# Nanobody design review: a Vibrio DUF3024 domain-containing protein

The target is a DUF3024 domain-containing protein from Vibrio.

Target sequence: MSVSQMAIGRLYKSIELLCGQRNANVSVELGKCLYEPLEDGIELYQAHFLLDSQHSEYTSPVAKISYDSQSQLWQFYVPKSGDDELTWVPYQALPTTNNLENILDLLESDPSGCFWS

Starting nanobody, numbered sequentially along the chain: QVQLVESGGGLVQAGGSLRLSCAASGATSGRGLMTWFRQAPGKEREFVAAVFGSGGMATYLPSVKGRFTISRDNAKNTVYLQMSSLKPEDTAVYYCGGFARTPDDPNKLRKYWGQGTQVTVSS

Predicted complex (target, then binder):
């Protein structure tokens, strides 16, 4: 396995644990944490079981994490959603890091309350 | 442009089974998260199930867990919803939706959904 493949494997395990922890501790009747594996990272989503006037979509994007093998840095993105498109934009407070735990800590603590709304 | 076509709906007696299909056509962009949702007359739309393309994760509305199975055939660009032990309260129009990746920007996805397929479960 390459260095990049081992880094991505560690990311997958960490995200599975994060989603599992959240799904065990948050009411699954309201929503669930999910992720989409990518070749170079993951995209994180939350499924909403009930729609209301403020949630017109059944899945909400949460974050994207990717590994750039050239720079050996993790890239951290947040969603910018429009009517018929989704754009991943760099998270201004921590757009890149060499330590995946920095991103995982932000997702777990959600200090501004904007990841899991 | 990507289009989704649902099929496999119909009339079935309670306790019966149906398999819904959601076939994607158009652009060759990869597929992301695919979702089934439903809406019965006079009721709120609700999430039913979701599946990811390469990761294999699936999730379900609690009231259908154990009765419905979502699956994906990436070679056919098709998502299935296998429904069993159907109840009259499962009667609804079923829609699929998702994100299509754009080939020119890995950070940009298009949202789409289909026209729906009717499922009617008689008592």
């Amino acid at each position: 396995m390459s260095v990049s493949q081992m880094a991505i494997g560690r990311l997958y395990k960490s995200i599975e644990l994060l989603c599992g922890q959240r799904n065990a501790n948050v009411s699954v009747e309201l929503g669930k944490c999910l992720y989409e594996p990518l070749e170079d990272g993951i995209e994180l989503y939350q499924a909403h079981f009930l729609l209301d006037s403020q949630h017109s979509e059944y899945t909400s994007p949460v974050a994207k994490i990717s590994y750039d093998s050239q720079s050996q840095l993790w890239q951290f993105y947040v969603p910018k959603s429009g009517d018929d498109e989704l754009t991943w934009v760099p998270y201004q407070a921590l757009p890149t890091t060499n330590n995946l735990e920095n991103i995982l800590d932000l997702l777990e603590s959600d200090p501004s309350g904007c990841f899991w709304s | 442009q990507v289009q989704l076509v649902e099929s496999g709906g119909g009339l079935v007696q309670a306790g019966g089974s149906l398999r819904l299909s959601c076939a994607a056509s158009g652009a060759t962009s990869g597929r992301g998260l695919m979702t089934w949702f439903r809406q019965a007359p006079g009721k709120e739309r609700e999430f039913v199930a979701a599946v990811f393309g390469s990761g294999g994760m699936a999730t379900y509305l609690p009231s259908v867990k154990g009765r419905f199975t979502i699956s994906r055939d990436n070679a056919k660009n098709t998502v299935y919803l296998q429904m069993s032990s159907l109840k009259p309260e499962d009667t609804a129009v079923y829609y699929c939706g998702g994100f299509a990746r754009t080939p020119d920007d890995p950070n940009k996805l298009r949202k789409y959904w289909g026209q729906g397929t009717q499922v009617t479960v008689s008592s």

All structures and binding outcomes described here are computational predictions, not measurements.

## Round 1: Trp57 and Thr107

Mutating the binder's methionine 57 to tryptophan and asparagine 107 to threonine sharply decreases predicted affinity. Met57 in CDR2 has no stable contact, whereas Asn107 in CDR3 hydrogen-bonds to target Lys64, rests against Tyr77 and Trp88, and pairs backbones with Trp88. Losing Asn107 is the likelier cause, but the variant has no reliable pose to confirm it. The starting sequence remains the working design.

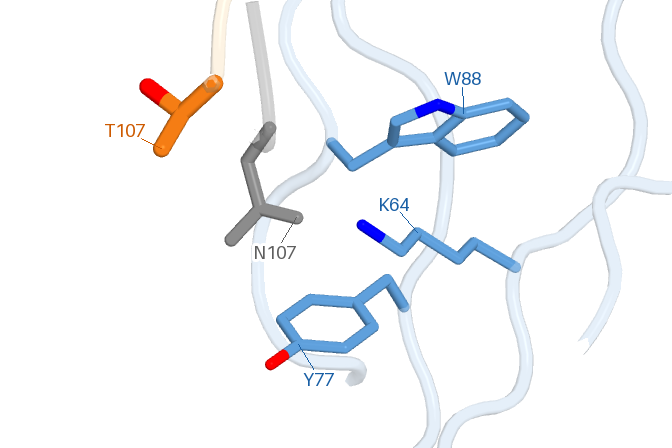
Asparagine 107 (gray) to threonine (orange), overlaid on the earlier pose, with target Lys64, Tyr77 and Trp88 in blue. The close-ups each come from a single predicted structure, whose polar contacts are dashed; the description keeps to bonds found in a majority of the models.

## Round 2: Asn108

With lysine 108 to asparagine in CDR3, the binder ranks far lower. Lys108 forms a salt bridge with target Glu85, which a shorter, neutral amide cannot reproduce. The variant cannot be placed with confidence, so the lost charge is an inferred explanation.

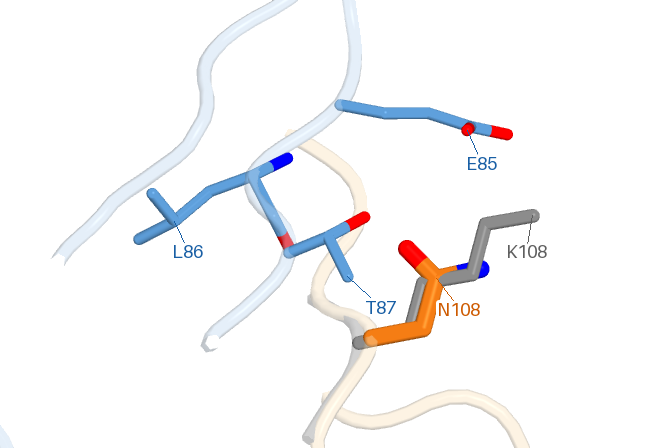
Lysine 108 to asparagine, beside target Glu85, Leu86 and Thr87.

## Round 3: Lys107

Asparagine 107 to lysine, on its own, scores far below the working design. Its contacts are uncertain, but it replaces a compact hydrogen-bonding partner for target Lys64 with a long side chain carrying the same charge as that lysine. Repulsion and crowding near target Trp88 are both plausible.

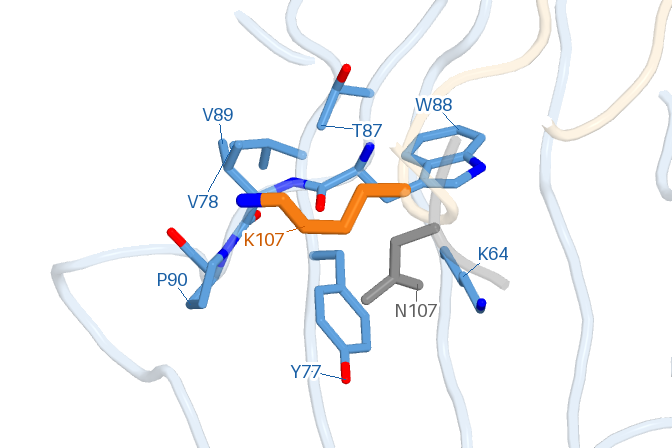
Asparagine 107 to lysine, overlaid on the earlier pose near target Lys64, Tyr77 and Trp88.

## Round 4: Val99 and Leu107

Phenylalanine 99 to valine and asparagine 107 to leucine make the modelled interaction much weaker, and no dependable pose emerges. Phe99 in CDR3 lies against target Tyr45 and Leu86, which valine may be too short to reach. Leucine is close to asparagine in size, but its side chain cannot hydrogen-bond to target Lys64.

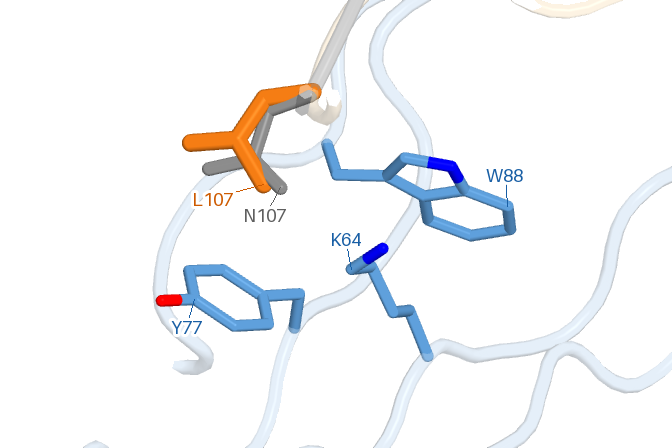
Asparagine 107 to leucine, with target Lys64, Tyr77 and Trp88.

## Round 5: Asp108

Changing lysine 108 to aspartate greatly decreases predicted affinity and leaves the pose unresolved. An acid would face target Glu85 where the salt bridge was. Since neutral asparagine also does badly here, losing the lysine may be enough to explain the result, even without repulsion.

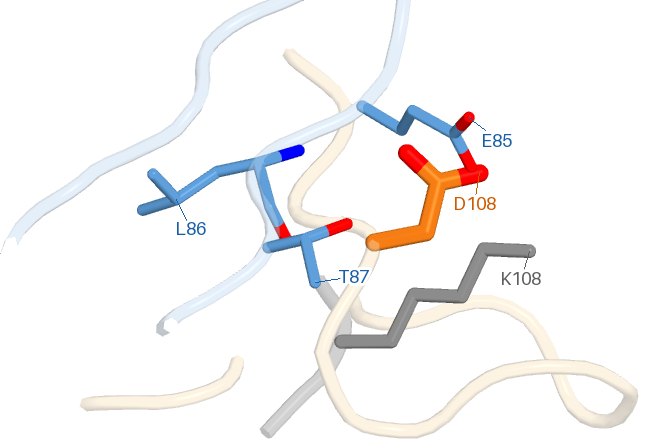
Lysine 108 to aspartate, overlaid on the earlier pose beside target Glu85, Leu86 and Thr87.

## Round 6: Leu52 and Trp106

The variant with phenylalanine 52 to leucine and proline 106 to tryptophan ranks lower. Phe52 in CDR2 covers target Leu34 and Tyr35, and the backbone of Pro106 in CDR3 hydrogen-bonds to target Lys64. Leucine offers less surface and removing proline may loosen the loop, though the new pose is too uncertain to check either idea.

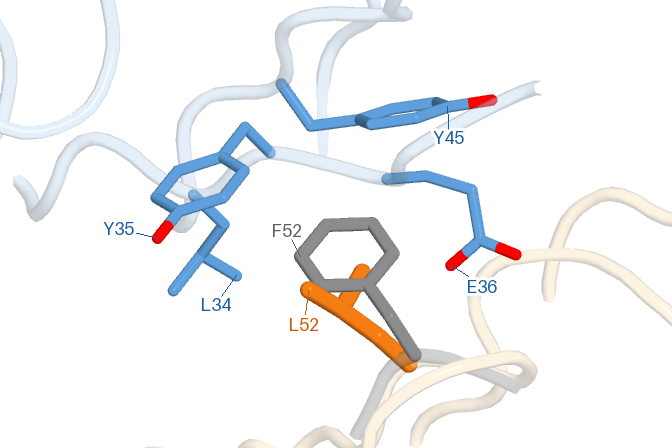
Phenylalanine 52 to leucine, near target Leu34, Tyr35, Glu36 and Tyr45.

## Round 7: Phe33, Ala54, Arg59 and Asn109

Together, leucine 33 to phenylalanine, serine 54 to alanine, threonine 59 to arginine and leucine 109 to asparagine score below the working design. Binder Leu33 in CDR1 contacts target Tyr45 and Thr59. In CDR2, Ser54 grazes target Glu36 and Pro37, and the binder's own Thr59 meets target Lys32 and Leu34. Leu109 in CDR3 sits against target Leu86 and pairs with its backbone.

With no trustworthy pose, the cause stays open. Positive charge near target Lys32 and lost hydrophobic contact with Leu86 are both candidates.

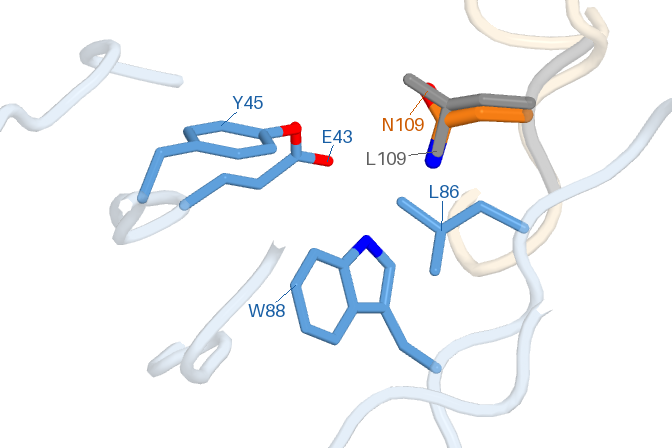
Leucine 109 to asparagine, with target Glu43, Tyr45, Leu86 and Trp88.

## Round 8: Glu31, Val35, Arg54 and Val106

Arginine 31 to glutamate, threonine 35 to valine, serine 54 to arginine and proline 106 to valine weaken the modelled interaction greatly. In CDR1, Arg31 has no lasting contact and Thr35 only brushes target Tyr58 and Thr59. Ser54 is similarly marginal, and Pro106 reaches target Lys64 through its backbone. These light contacts do not explain so large a loss, and the variant's placement is unclear.

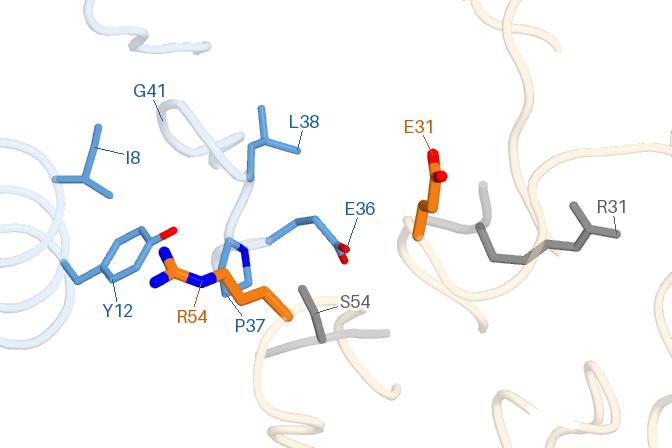
Serine 54 to arginine and arginine 31 to glutamate, overlaid on the earlier pose with target residues including Glu36, Pro37 and Leu38.

## Round 9: Met52, Ile99 and Arg111

With phenylalanine 52 to methionine, phenylalanine 99 to isoleucine and lysine 111 to arginine, predicted affinity increases. Met52 keeps target Leu34 and Tyr35 and also reaches Glu36 and Tyr45, perhaps because a flexible chain follows this surface better than a ring. Ile99 stays on target Tyr45 and trades Leu86 for Thr59.

In CDR3, Lys111 forms a salt bridge with target Glu57 and contacts Gly82, Asp84 and Glu85. Arg111 instead lies against Glu57 and hydrogen-bonds to the backbone of target Thr59. Elsewhere, binder Thr35 settles onto target Thr59, framework Glu46 gains a backbone hydrogen bond to target Tyr58, and binder Leu109 reaches target Trp88. The gain cannot be assigned to one mutation, and all three enter the working design.

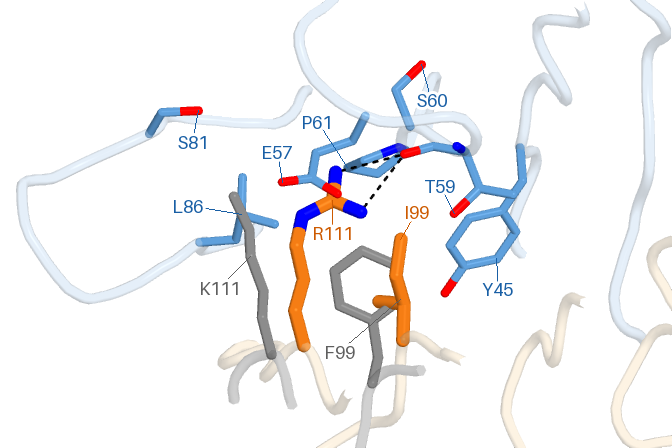
Lysine 111 to arginine and phenylalanine 99 to isoleucine, near target Tyr45, Glu57, Thr59 and Leu86.

## Round 10: Phe52, Ile109 and Leu111

Combining methionine 52 to phenylalanine, leucine 109 to isoleucine and arginine 111 to leucine ranks far lower, with no credible pose. Leu109 now touches target Pro61, Leu86 and Trp88, a fit that isoleucine's branching could disturb. Leucine at 111 cannot supply arginine's hydrogen bond to target Thr59, and phenylalanine may give up methionine's wider reach.

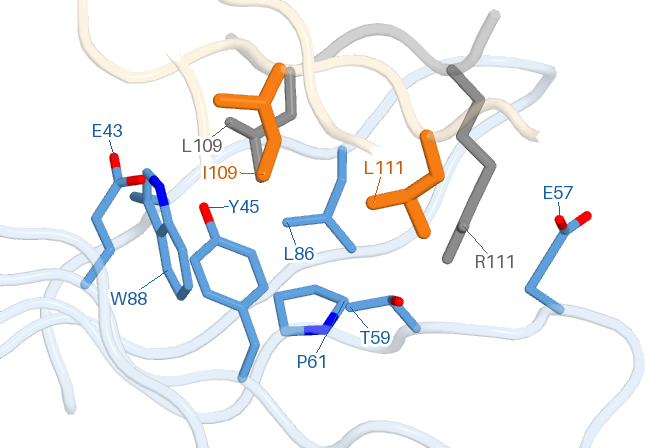
Leucine 109 to isoleucine and arginine 111 to leucine, near target Glu57, Thr59, Pro61, Leu86 and Trp88.

## Round 11: Tyr59, Ile107 and Leu111

After threonine 59 to tyrosine, asparagine 107 to isoleucine and arginine 111 to leucine, predicted affinity decreases steeply. Binder Thr59 rests on target Leu34, where tyrosine adds considerable bulk. The other mutations remove the side chains that hydrogen-bond to target Lys64 and the target Thr59 backbone. Those polar losses may dominate, but the new contacts are undetermined.

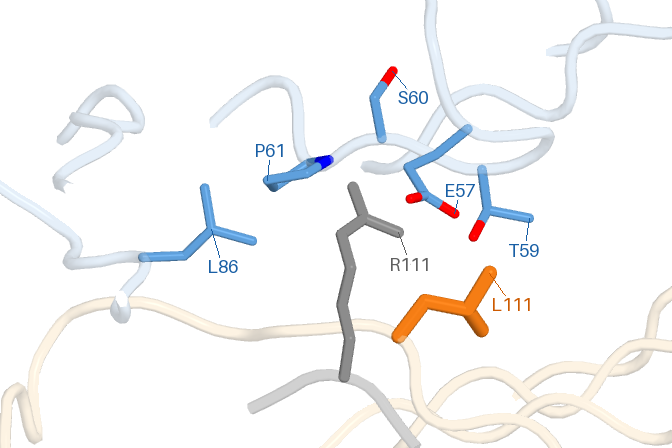
Arginine 111 to leucine, overlaid on the earlier pose near target Glu57, Thr59 and Pro61.

## Round 12: Asp111

Arginine 111 to aspartate alone makes the modelled interaction far weaker. Arginine extends along target Glu57 and donates a hydrogen bond to the backbone of target Thr59. Aspartate is short, lacks that donor and would probably repel Glu57, although no reliable pose shows this.

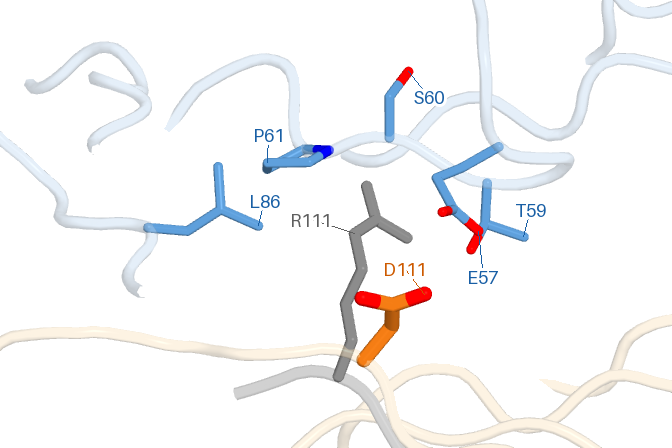
Arginine 111 to aspartate, overlaid on the earlier pose near target Glu57, Thr59 and Pro61.

## Round 13: Trp52 and Ser107

Methionine 52 to tryptophan with asparagine 107 to serine scores far below the working design and has no settled pose. A rigid indole may fit poorly where methionine lies among target Leu34, Tyr35, Glu36 and Tyr45. Serine is polar but may fall short of target Lys64.

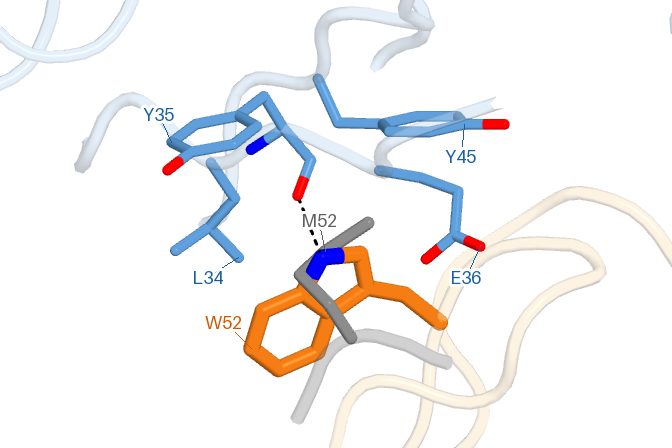
Methionine 52 to tryptophan, with target Leu34, Tyr35, Glu36 and Tyr45.

## Round 14: Thr32

With glycine 32 to threonine in CDR1, the binder ranks higher. Neither residue touches the target consistently in this comparison, so contacts do not explain the gain. Threonine restricts the backbone more than glycine and might steady the loop beside binder Leu33. The working design takes Thr32.

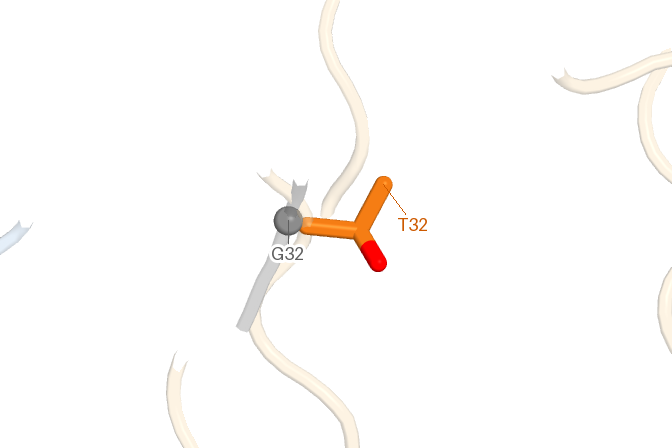
Glycine 32 to threonine, with no target residue close enough to draw.

## Round 15: Ile33, Ile35, His52 and Lys111

Leucine 33 to isoleucine, threonine 35 to isoleucine, methionine 52 to histidine and arginine 111 to lysine bring a large decrease in predicted affinity. Binder Leu33, Thr35 and Arg111 all contact target Thr59, so its surroundings change from several sides. Histidine also brings a polar ring to methionine's site at target Leu34 and Tyr45. The pose is uncertain, and the effects cannot be separated.

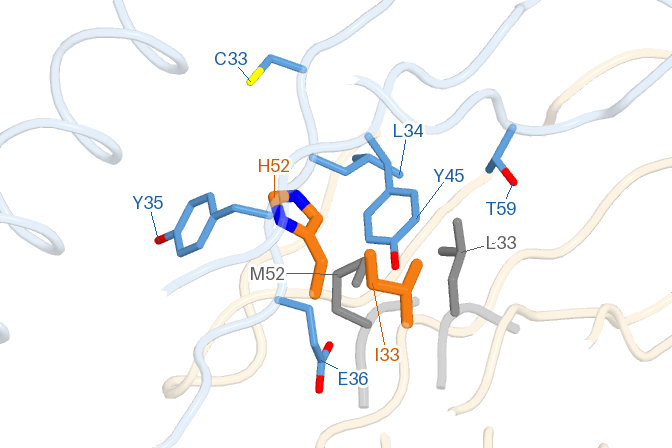
Methionine 52 to histidine and leucine 33 to isoleucine, near target Leu34, Tyr35, Tyr45 and Thr59.

## Round 16: Ile33 and Phe100

Pairing leucine 33 to isoleucine with alanine 100 to phenylalanine makes the modelled interaction stronger. Ile33 preserves the contacts with target Tyr45 and Thr59, while binder Thr59 regains target Lys32. Position 100 in CDR3 has no stable contact before or after, so the source of the gain is unclear. Both mutations are kept, and Ile33 looks unlikely to explain round 15 by itself.

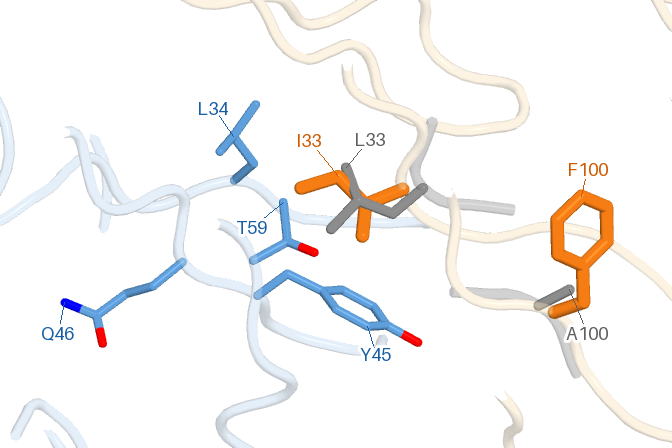
Leucine 33 to isoleucine and alanine 100 to phenylalanine, with target Leu34, Tyr45, Gln46 and Thr59.

## Round 17: Phe52 and Lys111

Returning methionine 52 to phenylalanine and arginine 111 to lysine scores far below the working design. Phe52 touches target Leu34 and Thr59 but loses Tyr35, Glu36 and Tyr45. Lys111 forms a salt bridge with target Glu57 and pairs backbones with Asp84, giving up the hydrogen bond to target Thr59.

CDR1 also loses contact: Ile33 and Thr35 leave target Thr59, and Thr32 leaves target Tyr45, which it touches in the current working design. The salt bridge apparently cannot offset this wider loss of packing.

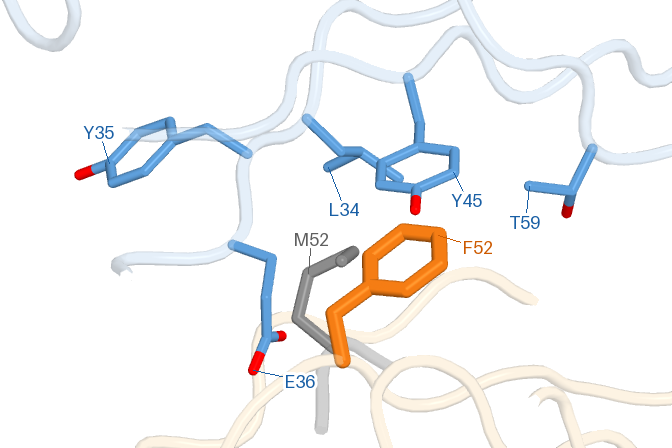
Methionine 52 to phenylalanine, with target Leu34, Tyr35, Glu36, Tyr45 and Thr59.

## Round 18: Tyr31, Lys53, Ser58 and Ser102

A variant with arginine 31 to tyrosine, glycine 53 to lysine, alanine 58 to serine and threonine 102 to serine scores above the working design and replaces it. In CDR2, Lys53 keeps glycine's backbone hydrogen bond to target Glu36, and Ser58, like alanine, only skims target Leu34. Tyr31 loses arginine's faint contact with Glu36, position 102 in CDR3 still has no steady partner, and framework Arg45 stops packing against target Tyr58. Lysine near acidic Glu36 may help, but the contacts offer no clear explanation.

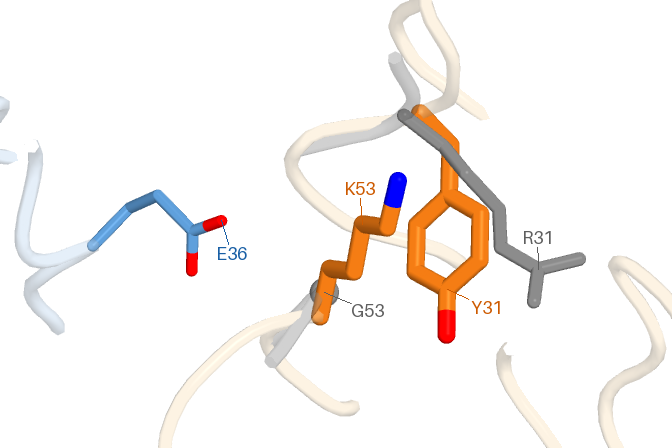
Glycine 53 to lysine and arginine 31 to tyrosine, with target Glu36.

## Round 19: Lys35

Threonine 35 to lysine ranks far lower. Thr35 simply rests on target Thr59, while Lys35 adds a hydrogen bond to it, a salt bridge with target Glu57 and contact with Tyr58. However, binder Arg111 loses its hydrogen bond to target Thr59 and pairs backbones with Asp84, as position 111 does in round 17. The long lysine may displace a better arrangement despite its added contacts, and Thr35 stays.

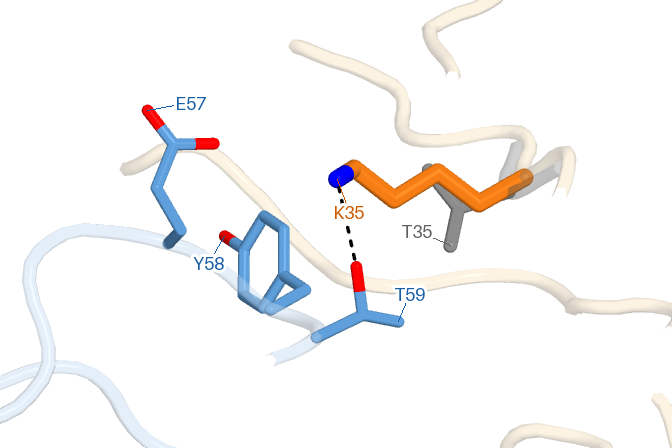
Threonine 35 to lysine, with target Glu57, Tyr58 and Thr59.

## The resulting design

The working design from round 18 is the best overall: QVQLVESGGGLVQAGGSLRLSCAASGATSGYTIMTWFRQAPGKEREFVAAVMKSGGMSTYLPSVKGRFTISRDNAKNTVYLQMSSLKPEDTAVYYCGGIFRSPDDPNKLRRYWGQGTQVTVSS

It ranks far higher than the start and has a confidently predicted interface. It carries Met52, Ile99 and Arg111 from round 9, Thr32 from round 14, Ile33 and Phe100 from round 16, and Tyr31, Lys53, Ser58 and Ser102 from round 18.

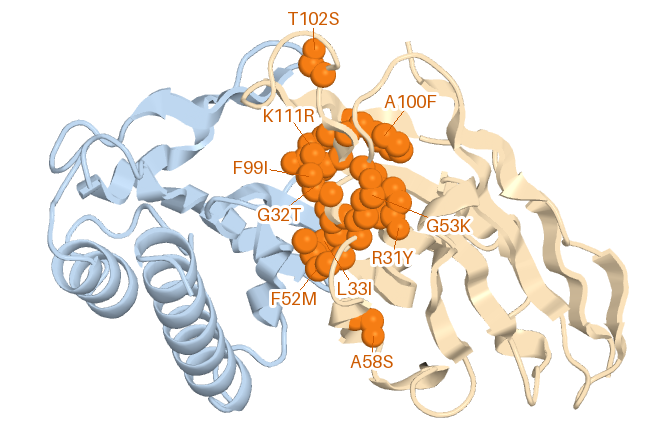
The whole final complex, with the target pale blue, the binder pale orange and side chains that differ from the start as orange spheres.

## What this target wants from a binder

The predictions favor a CDR3 that pairs with the target's strand at Leu86 and Trp88. Binder Leu109 supplies hydrophobic packing there, and Asn107 offers a compact amide to target Lys64. Every variant replacing Asn107 ranks far lower, though only lysine is tested alone. Positive side chains suit the nearby acids: binder Arg101 pairs with target Glu43, and Lys108 is preferred to asparagine or aspartate, even though its initial salt bridge to target Glu85 is not among the final contacts.

Around target Tyr45 and Thr59, the favored binder uses modest, branched side chains at Thr32, Ile33, Thr35 and Ile99, flexible Met52 reaching toward target Leu34, and a long hydrogen-bond donor at Arg111. In CDR2, Ser54 and the Lys53 backbone hydrogen-bond to target Glu36, while Met57 covers target Leu34 and Tyr35. Framework Phe37 and Phe47 give aromatic contact with target Tyr58, and Phe47 and Pro62 meet target Phe49, though these framework positions are untested.

The predictions argue against acids at binder positions 108 and 111 and lysine at 35 or 107. Less directly, since those mutations come in combinations, they disfavor replacing Met52 with a ring or Arg111 with leucine or lysine. They favor preserving the fit around target Tyr45 and Thr59 over adding a salt bridge that disturbs it.